Side-chain replacements in a nanobody against a peptidase A2 domain-containing protein

The target is a peptidase A2 domain-containing protein from the unclassified Parcubacteria group.

Target sequence: MIFPYRPYEVQPTPWFPEGIVYRPTIPVRVASAGRDTTVVSLVDTGADETVLPDFLVSYLGIETDTRKEATFRGIGGQPVHGVFGDVTLELQEGQRSYRWETTVAFISGPTVAVLGRHGFLDHFRATFDDVQRKLHLQFYHKPRRRRRSKTGMPDRPV

Starting nanobody, numbered sequentially rather than by an antibody scheme: QVQLVESGGGLVQAGGSLRLSCAASGITFSNVVMGWYRQAPGKERELVAGIKLKDGYRYYADSVKGRFTISRDNAKNTVYLQMNSLKPEDTAVYYCAAFDLDLFEGAYWGQGTQVTVSS

The two are predicted to dock like this:
């Protein structure tokens, strides 16, 4: 799957007077309990968790586990409280789609949507082509388990 | 630019009602959620209610279900929060918010309006 980077206005500086940056943000469909919505989300190799806005909990009717809470250092360096819940994510490019179930964090307040290492990037071989401003995502099928040979050596992943 | 202007806050006795308004400008109504958050002193900001502008789907925090009603006027780009059976614990600054789900950093906030419920 191939997603063009999207343009965003930023404060111009003397060394960057155009005031436009290109980011690997993609539309992801988030679904639970028979409801869905599409959220443009940043694909971020520096984020450990996939993080979504907390209004989605009420909007989608997501059951959260309040015993699974976390504090995140979000954009701007302020700690942000979050809770974990299960969703179905879907990417679509033309006629091609990929769906998976995952656990994501929901953070309170004014938020961004971030597709991190857990819950998103662990499903793909990702190539960030900043020269062409394109994100390439290839579905990566994780090995379900290691096989042991007669020598006890693990088999190759699939 | 997106601007959100709240109105309708004030002082009310317990059991009373208030209606908040949030007028939005600069929003294109494709994939936007508008709603209300509140923050009491010493507490975190919490969701109150929201509405998806395109299809009119409404959602509420459990603490306000059956007492508060969110609505919209599509012609005026305005959302309303009807607050009935008000309790002292509803005392907070109420913030209008808009989330453009087609933008990565598409969250916008009003300046807030004070709601005070006296016992």
């Amino acid at each position: 799957m191939i997603f063009p980077y999207r343009p965003y206005e930023v404060q111009p500086t003397p060394w960057f007077p155009e005031g436009i940056v290109y980011r690997p943000t993609i539309p992801v469909r988030v679904a639970s309990a028979g409801r869905d919505t599409t959220v443009v989300s940043l694909v971020d190799t520096g984020a450990d968790e996939t993080v979504l806005p907390d209004f989605l909990v009420s909007y989608l009717g997501i059951e959260t586990d309040t015993r699974k809470e976390a504090t995140f250092r979000g954009i701007g360096g302020q700690p942000v409280h979050g809770v974990f819940g299960d969703v179905t994510l879907e990417l679509q490019e033309g006629q091609r789609s990929y769906r998976w179930e995952t656990t994501v964090a929901f953070i309170s307040g004014p938020t961004v949507a971030v597709l991190g290492r857990h819950g998103f990037l662990d499903h793909f071989r990702a190539t960030f082509d900043d020269v062409q401003r394109k994100l390439h995502l290839q579905f990566y099928h994780k090995p379900r388990r290691r096989r042991r040979s007669k020598t006890g050596m693990p088999d190759r992943p699939v | 630019q997106v601007q959100l202007v709240e109105s309708g806050g004030g002082l009310v006795q317990a059991g009373g009602s208030l209606r908040l308004s949030c007028a939005a400008s600069g929003i294109t109504f494709s994939n936007v959620v508008m709603g209300w958050y509140r923050q009491a002193p010493g507490k975190e900001r919490e969701l109150v209610a929201g509405i998806k502008l395109k299809d009119g789907y409404r959602y509420y925090a459990d603490s306000v279900k059956g007492r508060f009603t969110i609505s919209r006027d599509n012609a005026k780009n305005t959302v309303y929060l009807q607050m009935n059976s008000l309790k002292p614990e509803d005392t907070a600054v109420y913030y209008c918010a808009a989330f453009d789900l087609d933008l990565f950093e598409g969250a916008y906030w009003g300046q807030g309006t004070q709601v005070t419920v006296s016992s």

All structures and outcomes here come from computation, not from experiment.

(1) The first candidate applies p.Asn31Gln/p.Leu101Ile to the starting nanobody, our initial template. In CDR1, Asn31 hydrogen-bonds to the backbone of target Thr38; in CDR3, Leu101 rests against target Phe55 and pairs backbones with target Val40. The candidate ranks far lower. It cannot be reliably placed on the target, so contacts offer no explanation, and neither replacement can be singled out.

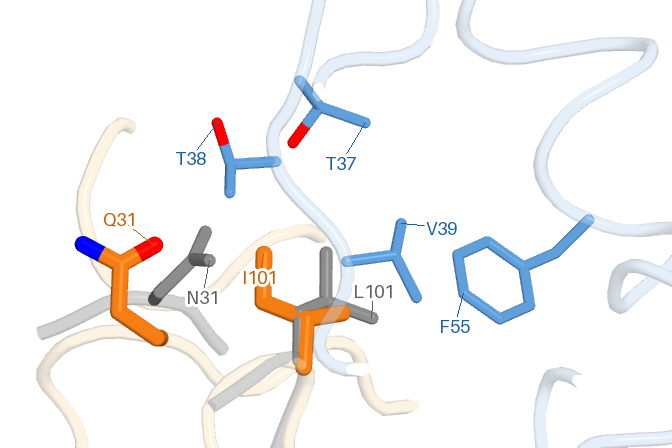
Replacements p.Asn31Gln/p.Leu101Ile, with old side chains gray, new ones orange, and target Thr37, Thr38, Val39 and Phe55 blue. Dashes in these pictures mark polar contacts in a single prediction; the description keeps to bonds found in a majority of the models.

(2) Next, p.Leu101Asp alone alters the leucine that meets target Phe55 and Val40. Predicted affinity falls sharply. No dependable binding geometry emerges, but a carboxylate is probably a poor substitute for hydrocarbon beside an aromatic ring.

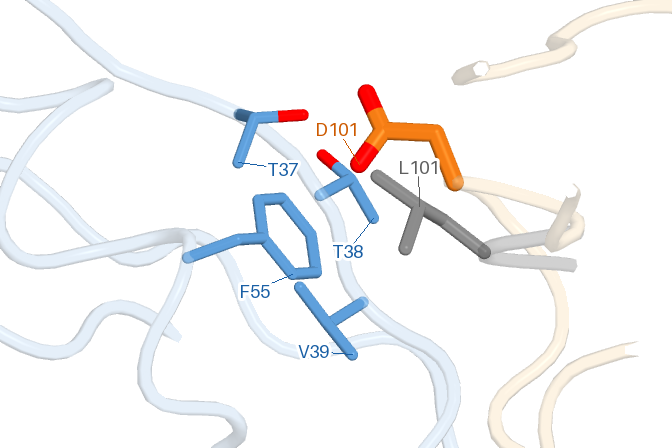
Replacement p.Leu101Asp, overlaid on the template's pose, near target Thr37, Thr38, Val39 and Phe55.

(3) In CDR3, p.Phe104Arg/p.Glu105Arg replaces a ring touching target Tyr8, Thr25, Leu42 and Val112, and a glutamate that touches target Val112 and salt-bridges to target Arg23. This candidate scores far below the template. Its placement is uncertain, though two arginines may suit a largely nonpolar patch beside target Arg23 poorly.

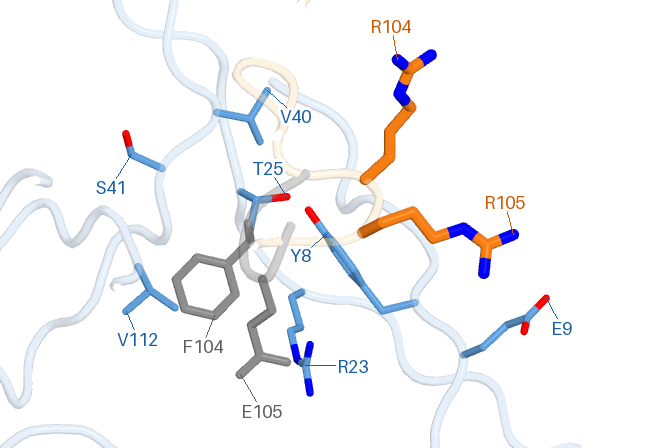
Replacements p.Phe104Arg/p.Glu105Arg, overlaid on the template's pose, near target Tyr8, Arg23, Thr25 and Val112.

(4) With p.Phe99Leu, a CDR3 ring lying against target Phe55 becomes a smaller, branched side chain. Predicted binding is improved, and this becomes the template. Leu99 keeps that contact and adds target Pro110, while framework Tyr37 reaches target Gly109 and Pro110, and binder Asp55 hydrogen-bonds to target Tyr59. Less bulk plausibly lets the surfaces settle closer.

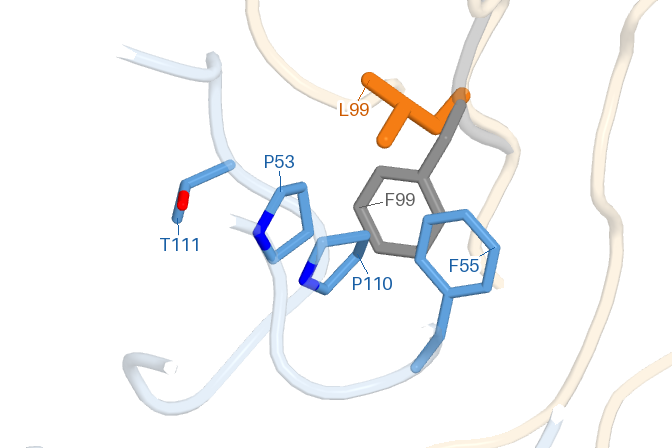
Replacement p.Phe99Leu among target Pro53, Phe55, Pro110 and Thr111.

(5) This candidate carries p.Tyr59Glu/p.Leu99Phe/p.Leu103Tyr. Binder Tyr59 covers the target helix at Phe55, Ser58 and Tyr59; Leu99 touches target Phe55 and Pro110, and Leu103 grazes target Val40. It ranks lower. Glu59 retains only target Ser58 and Phe99 loses target Pro110, and these packing losses may outweigh the new contact between Tyr103 and target Tyr8.

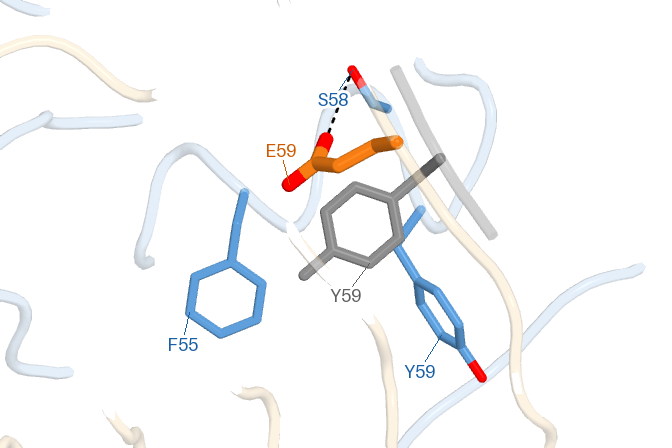
Binder replacement p.Tyr59Glu opposite target Phe55, Ser58 and Tyr59.

(6) In CDR2, p.Lys52Phe/p.Tyr57Trp changes two neighbours of target Tyr59; the lysine also hydrogen-bonds to target Thr37, and the tyrosine touches target Arg35. Predicted affinity rises, and both replacements are kept. Phe52 lies against target Thr37 and Tyr59, and Trp57 against target Ser58 and Tyr59. Binder Asn31 and Lys54 gain hydrogen bonds to target Thr37, and Lys54 another to the target Asp36 backbone. Together, the rings seem to cover the helix while helping polar neighbours engage the adjacent strand.

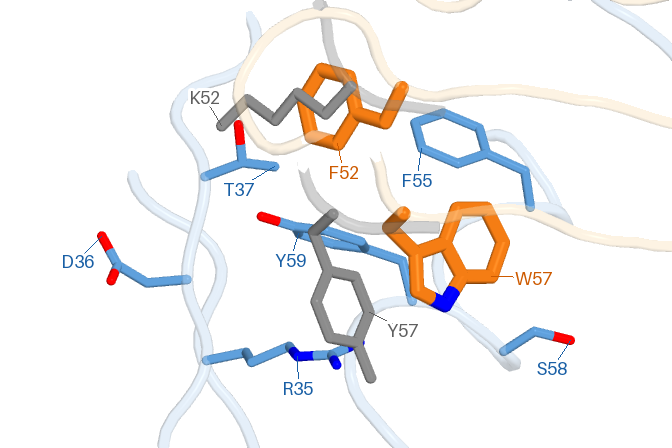
Replacements p.Lys52Phe/p.Tyr57Trp with target Arg35, Thr37, Ser58 and Tyr59.

(7) The combination p.Asp55Tyr/p.Leu103Trp/p.Glu105Trp introduces three aromatics. Binder Asp55 hydrogen-bonds to target Tyr59, while Leu103 and Glu105 only brush target Val40 and Val112, respectively. The candidate is expected to be a much weaker binder. Both tryptophans reach target Tyr8, but the hydrogen bonds from binder positions 54 and 55 disappear, suggesting that the added packing cannot repay a disturbed CDR2.

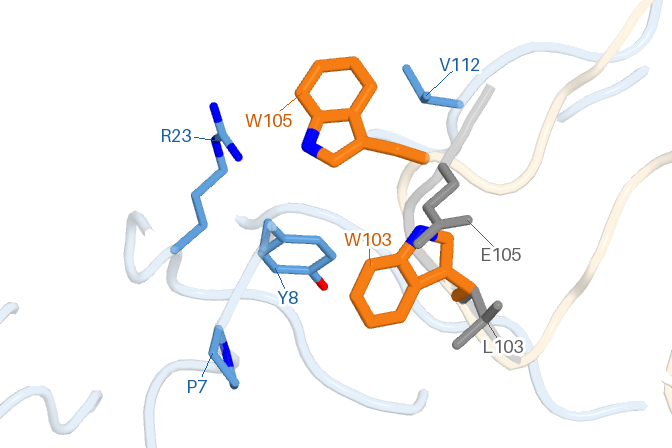
Replacements p.Leu103Trp/p.Glu105Trp beside target Pro7, Tyr8, Arg23 and Val112.

(8) In CDR1, p.Val33Phe enlarges a side chain already touching target Phe55. The candidate scores above the template and takes its place. Phe33 has the same single partner, so the gain may reflect fuller ring-against-ring packing.

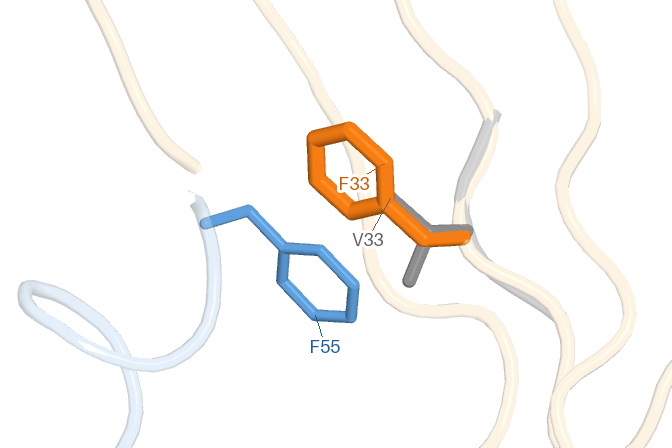
Replacement p.Val33Phe next to target Phe55.

(9) Next comes p.Ser30Gly/p.Leu103Thr/p.Ala107Pro. Binder Ser30 has no lasting contact, Leu103 skims target Val40, and Ala107 sits against target Pro110. Predicted binding is essentially unchanged, so the template stays. Pro107 additionally reaches target Thr111, apparently to little net effect, while Gly30 and Thr103 remain peripheral.

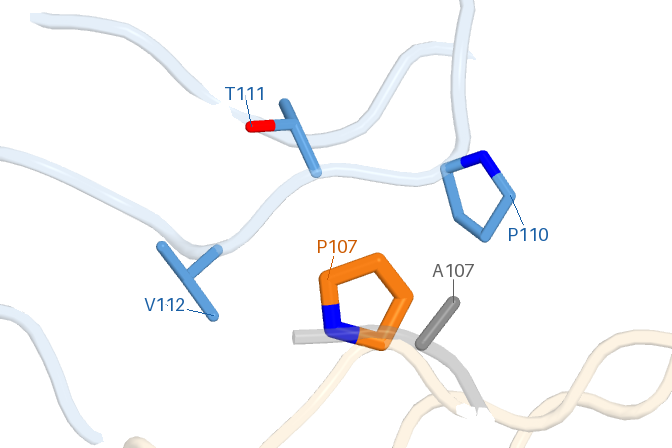
Replacement p.Ala107Pro alongside target Pro110, Thr111 and Val112.

(10) Alone, p.Leu103Thr puts a small polar residue where leucine just reaches target Val40. The candidate ranks about level and is not adopted. Threonine's contact is equally faint, so this side chain probably contributes little here.

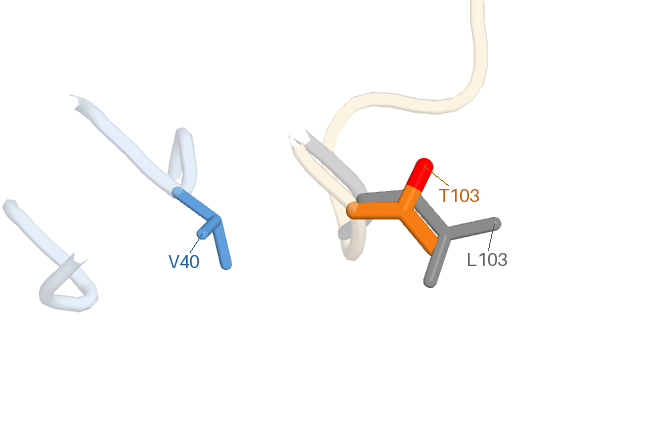
Replacement p.Leu103Thr near target Val40.

(11) In p.Trp57Pro/p.Gly106Arg, the outgoing tryptophan spans target Arg35, Ser58 and Tyr59, and the glycine grazes target Val112. Predicted binding is greatly reduced. Pro57 loses target Ser58, binder Phe52 loses target Thr37, and binder Lys54 gives up its hydrogen bonds, while Arg106 gains nothing. Proline may distort CDR2, although its effect is not isolated.

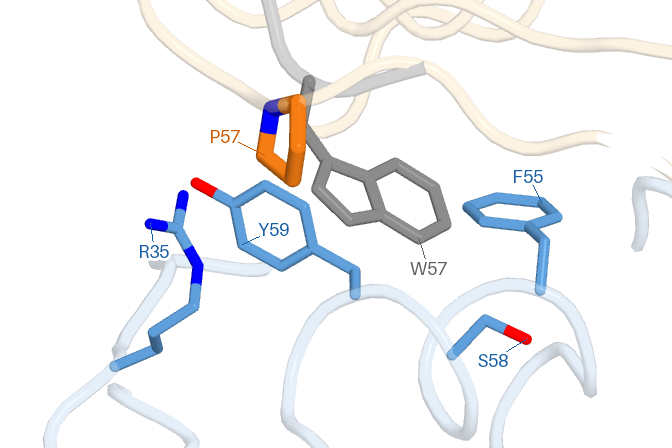
Replacement p.Trp57Pro facing target Arg35, Phe55, Ser58 and Tyr59.

(12) Three CDR3 residues change in p.Leu99Phe/p.Leu103Gln/p.Phe104Arg. Leu99 meets target Pro53, Pro110 and Thr111, Leu103 brushes target Val40, and Phe104 covers target Tyr8, Thr25, Ser41, Leu42 and Val112. The candidate ranks far lower. Gln103 stays marginal, Arg104 misses target Ser41 and Leu42, and binder positions 37, 99 and 107 all lose target Pro110. Both a loosened hold on that loop and a partly buried charge could contribute.

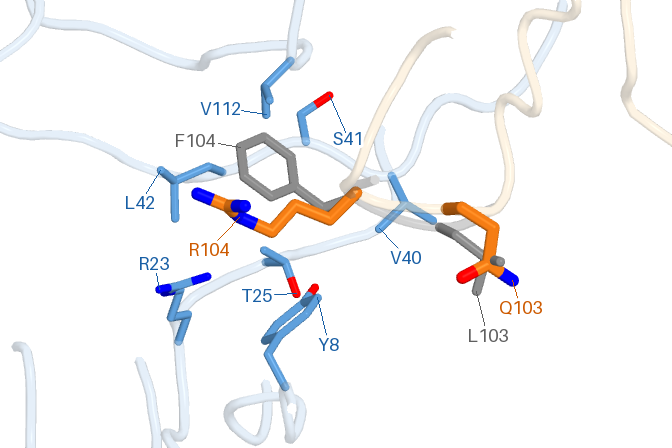
Replacements p.Leu103Gln/p.Phe104Arg with target Tyr8, Thr25, Val40, Leu42 and Val112.

(13) By itself, p.Ala107Pro stiffens the CDR3 position touching target Pro110. Predicted affinity holds steady, and the template keeps alanine. Proline makes the same contact, and its rigidity seems to add little.

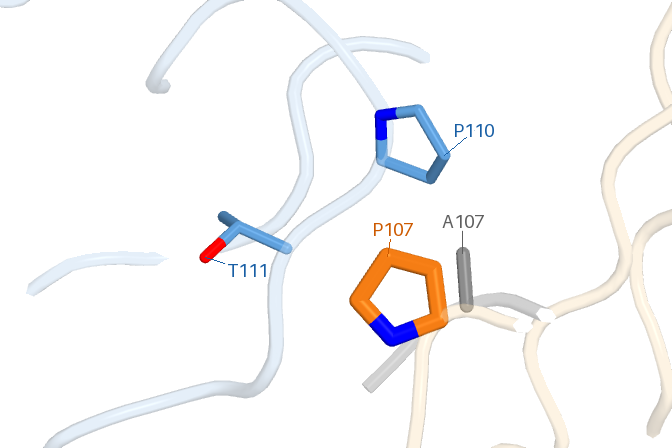
Replacement p.Ala107Pro beside target Pro110 and Thr111.

(14) The CDR1 replacement p.Phe29Leu trims a residue with no persistent target contact. It scores about even with the template and is not retained. Leucine also stays clear of the target, which probably explains the indifference.

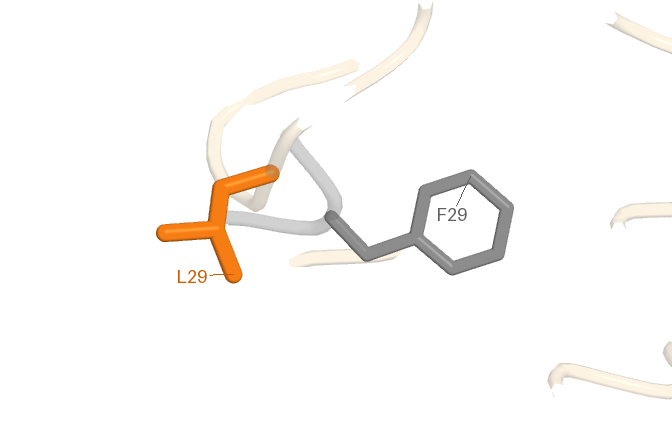
Replacement p.Phe29Leu, with no target residue near enough to draw.

(15) With p.Tyr59Leu/p.Phe104Gly/p.Glu105Lys, the binder exchanges a tyrosine touching target Ser58, the ring covering the patch around target Tyr8 and Leu42, and a glutamate grazing target Val112. The candidate is expected to be a stronger binder and becomes the template. Gly104 makes only glancing contacts, but Leu59 meets target Phe55 and Lys105 lies against target Tyr8. The backbones of binder Leu103 and Ala107 gain hydrogen bonds to target Tyr8 and Pro110, respectively. Glycine may free CDR3 to form these bonds, though the gain belongs to the three replacements jointly.

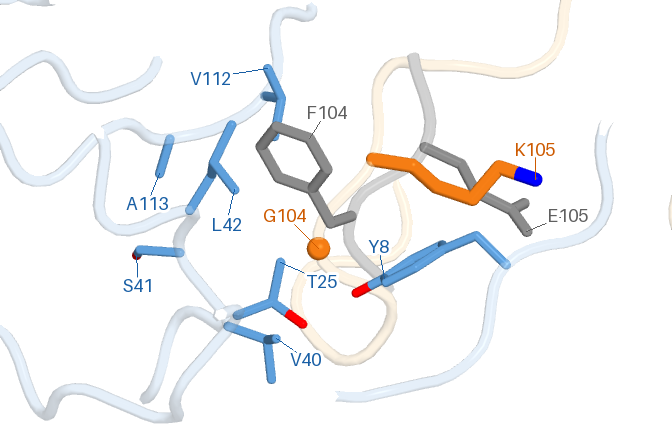
Replacements p.Phe104Gly/p.Glu105Lys near target Tyr8, Thr25, Val40, Leu42 and Val112.

(16) Now p.Asn31Gln/p.Trp57Met/p.Leu103Trp alters all three loops. Asn31 hydrogen-bonds to target Thr37 and Thr38, Trp57 covers target Ser58 and Tyr59, and the Leu103 backbone bonds to target Tyr8. Predicted affinity falls steeply. The nanobody shifts, with Trp103 settling among target Arg23, Thr25, Ser41, Leu42 and Val112. Gln31 has no stable partner and Met57 keeps only target Tyr59, so the new position appears to come at the expense of CDR1 and CDR2.

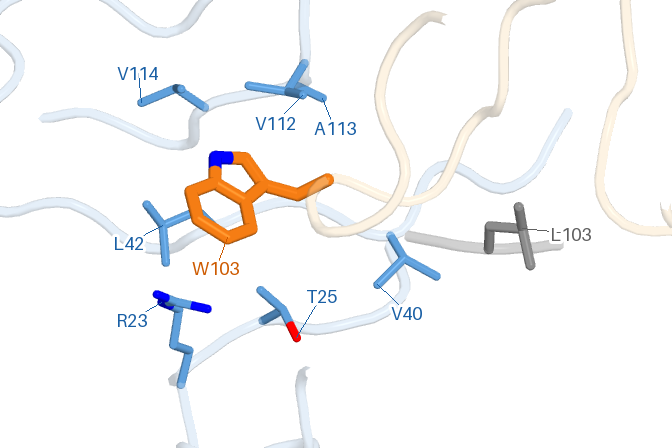
Replacement p.Leu103Trp, with the template overlaid on the new pose, among target Arg23, Thr25, Val40, Leu42 and Val112.

(17) In p.Leu101Glu/p.Gly104Ser, the leucine rests on target Val39 and Phe55 and pairs backbones with target Val40, while the glycine skims the patch around target Tyr8. The candidate scores far below the template. Ser104 hydrogen-bonds to target Tyr8, but Glu101 keeps only the backbone pairing, and binder Asn31 loses both hydrogen bonds. As with aspartate, charge at this nonpolar site is a likely cause, though serine may contribute.

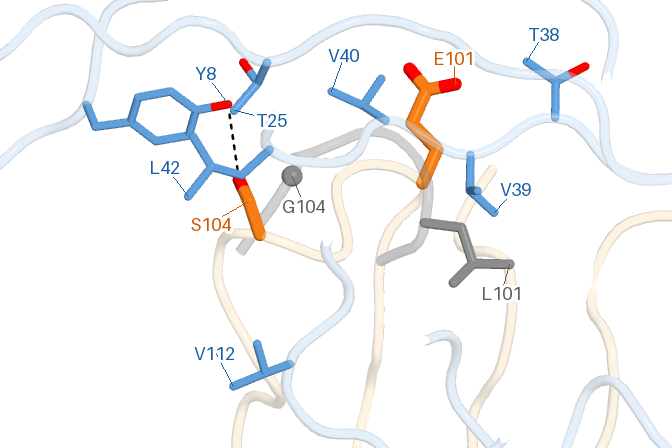
Replacements p.Leu101Glu/p.Gly104Ser with target Tyr8, Thr38, Val39 and Val40.

The best design is candidate 15, which carries p.Val33Phe/p.Lys52Phe/p.Tyr57Trp/p.Tyr59Leu/p.Phe99Leu/p.Phe104Gly/p.Glu105Lys. It ranks far higher than the starting nanobody, and its interface is predicted with confidence.

Final sequence: QVQLVESGGGLVQAGGSLRLSCAASGITFSNVFMGWYRQAPGKERELVAGIFLKDGWRLYADSVKGRFTISRDNAKNTVYLQMNSLKPEDTAVYYCAALDLDLGKGAYWGQGTQVTVSS

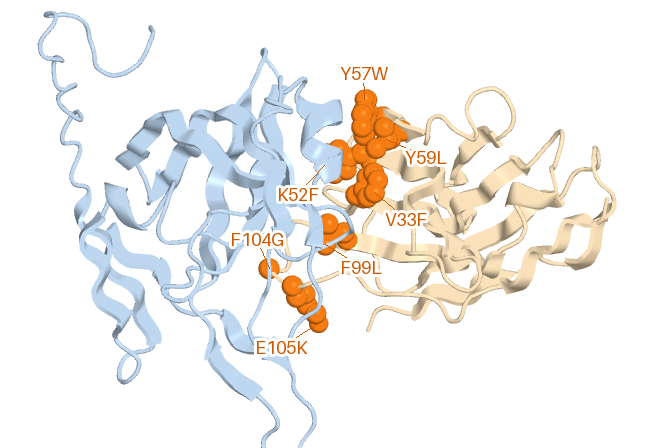
The whole final complex, with the target pale blue, the binder pale orange and side chains that differ from the start as orange spheres.

Against this target, the predictions favor nonpolar cover for the helix bearing target Phe55 and Tyr59: aromatics at binder positions 33, 52 and 57, and leucines at 59 and 101. At binder position 99 they prefer leucine to phenylalanine, joining binder Tyr37, Ala107 and Trp109 around target Pro110. Of the retained replacements, only those at 33 and 99 show their benefit in isolation.

Around this core they favor hydrogen bonds, from binder Asn31 and Lys54 to the target strand at Asp36 to Thr38, from binder Asp55 to target Tyr59, and from the CDR3 backbone to target Tyr8, Val40 and Pro110. Binder position 104 needs no ring, at least when glycine there comes with Leu59 and Lys105.

The clearest thing to avoid is an acidic residue at binder position 101. Glutamine at 31, proline or methionine at 57, large aromatics at 103 and arginine at 104 also appear only in lower-ranking candidates, but always alongside other replacements, so those cautions are less certain.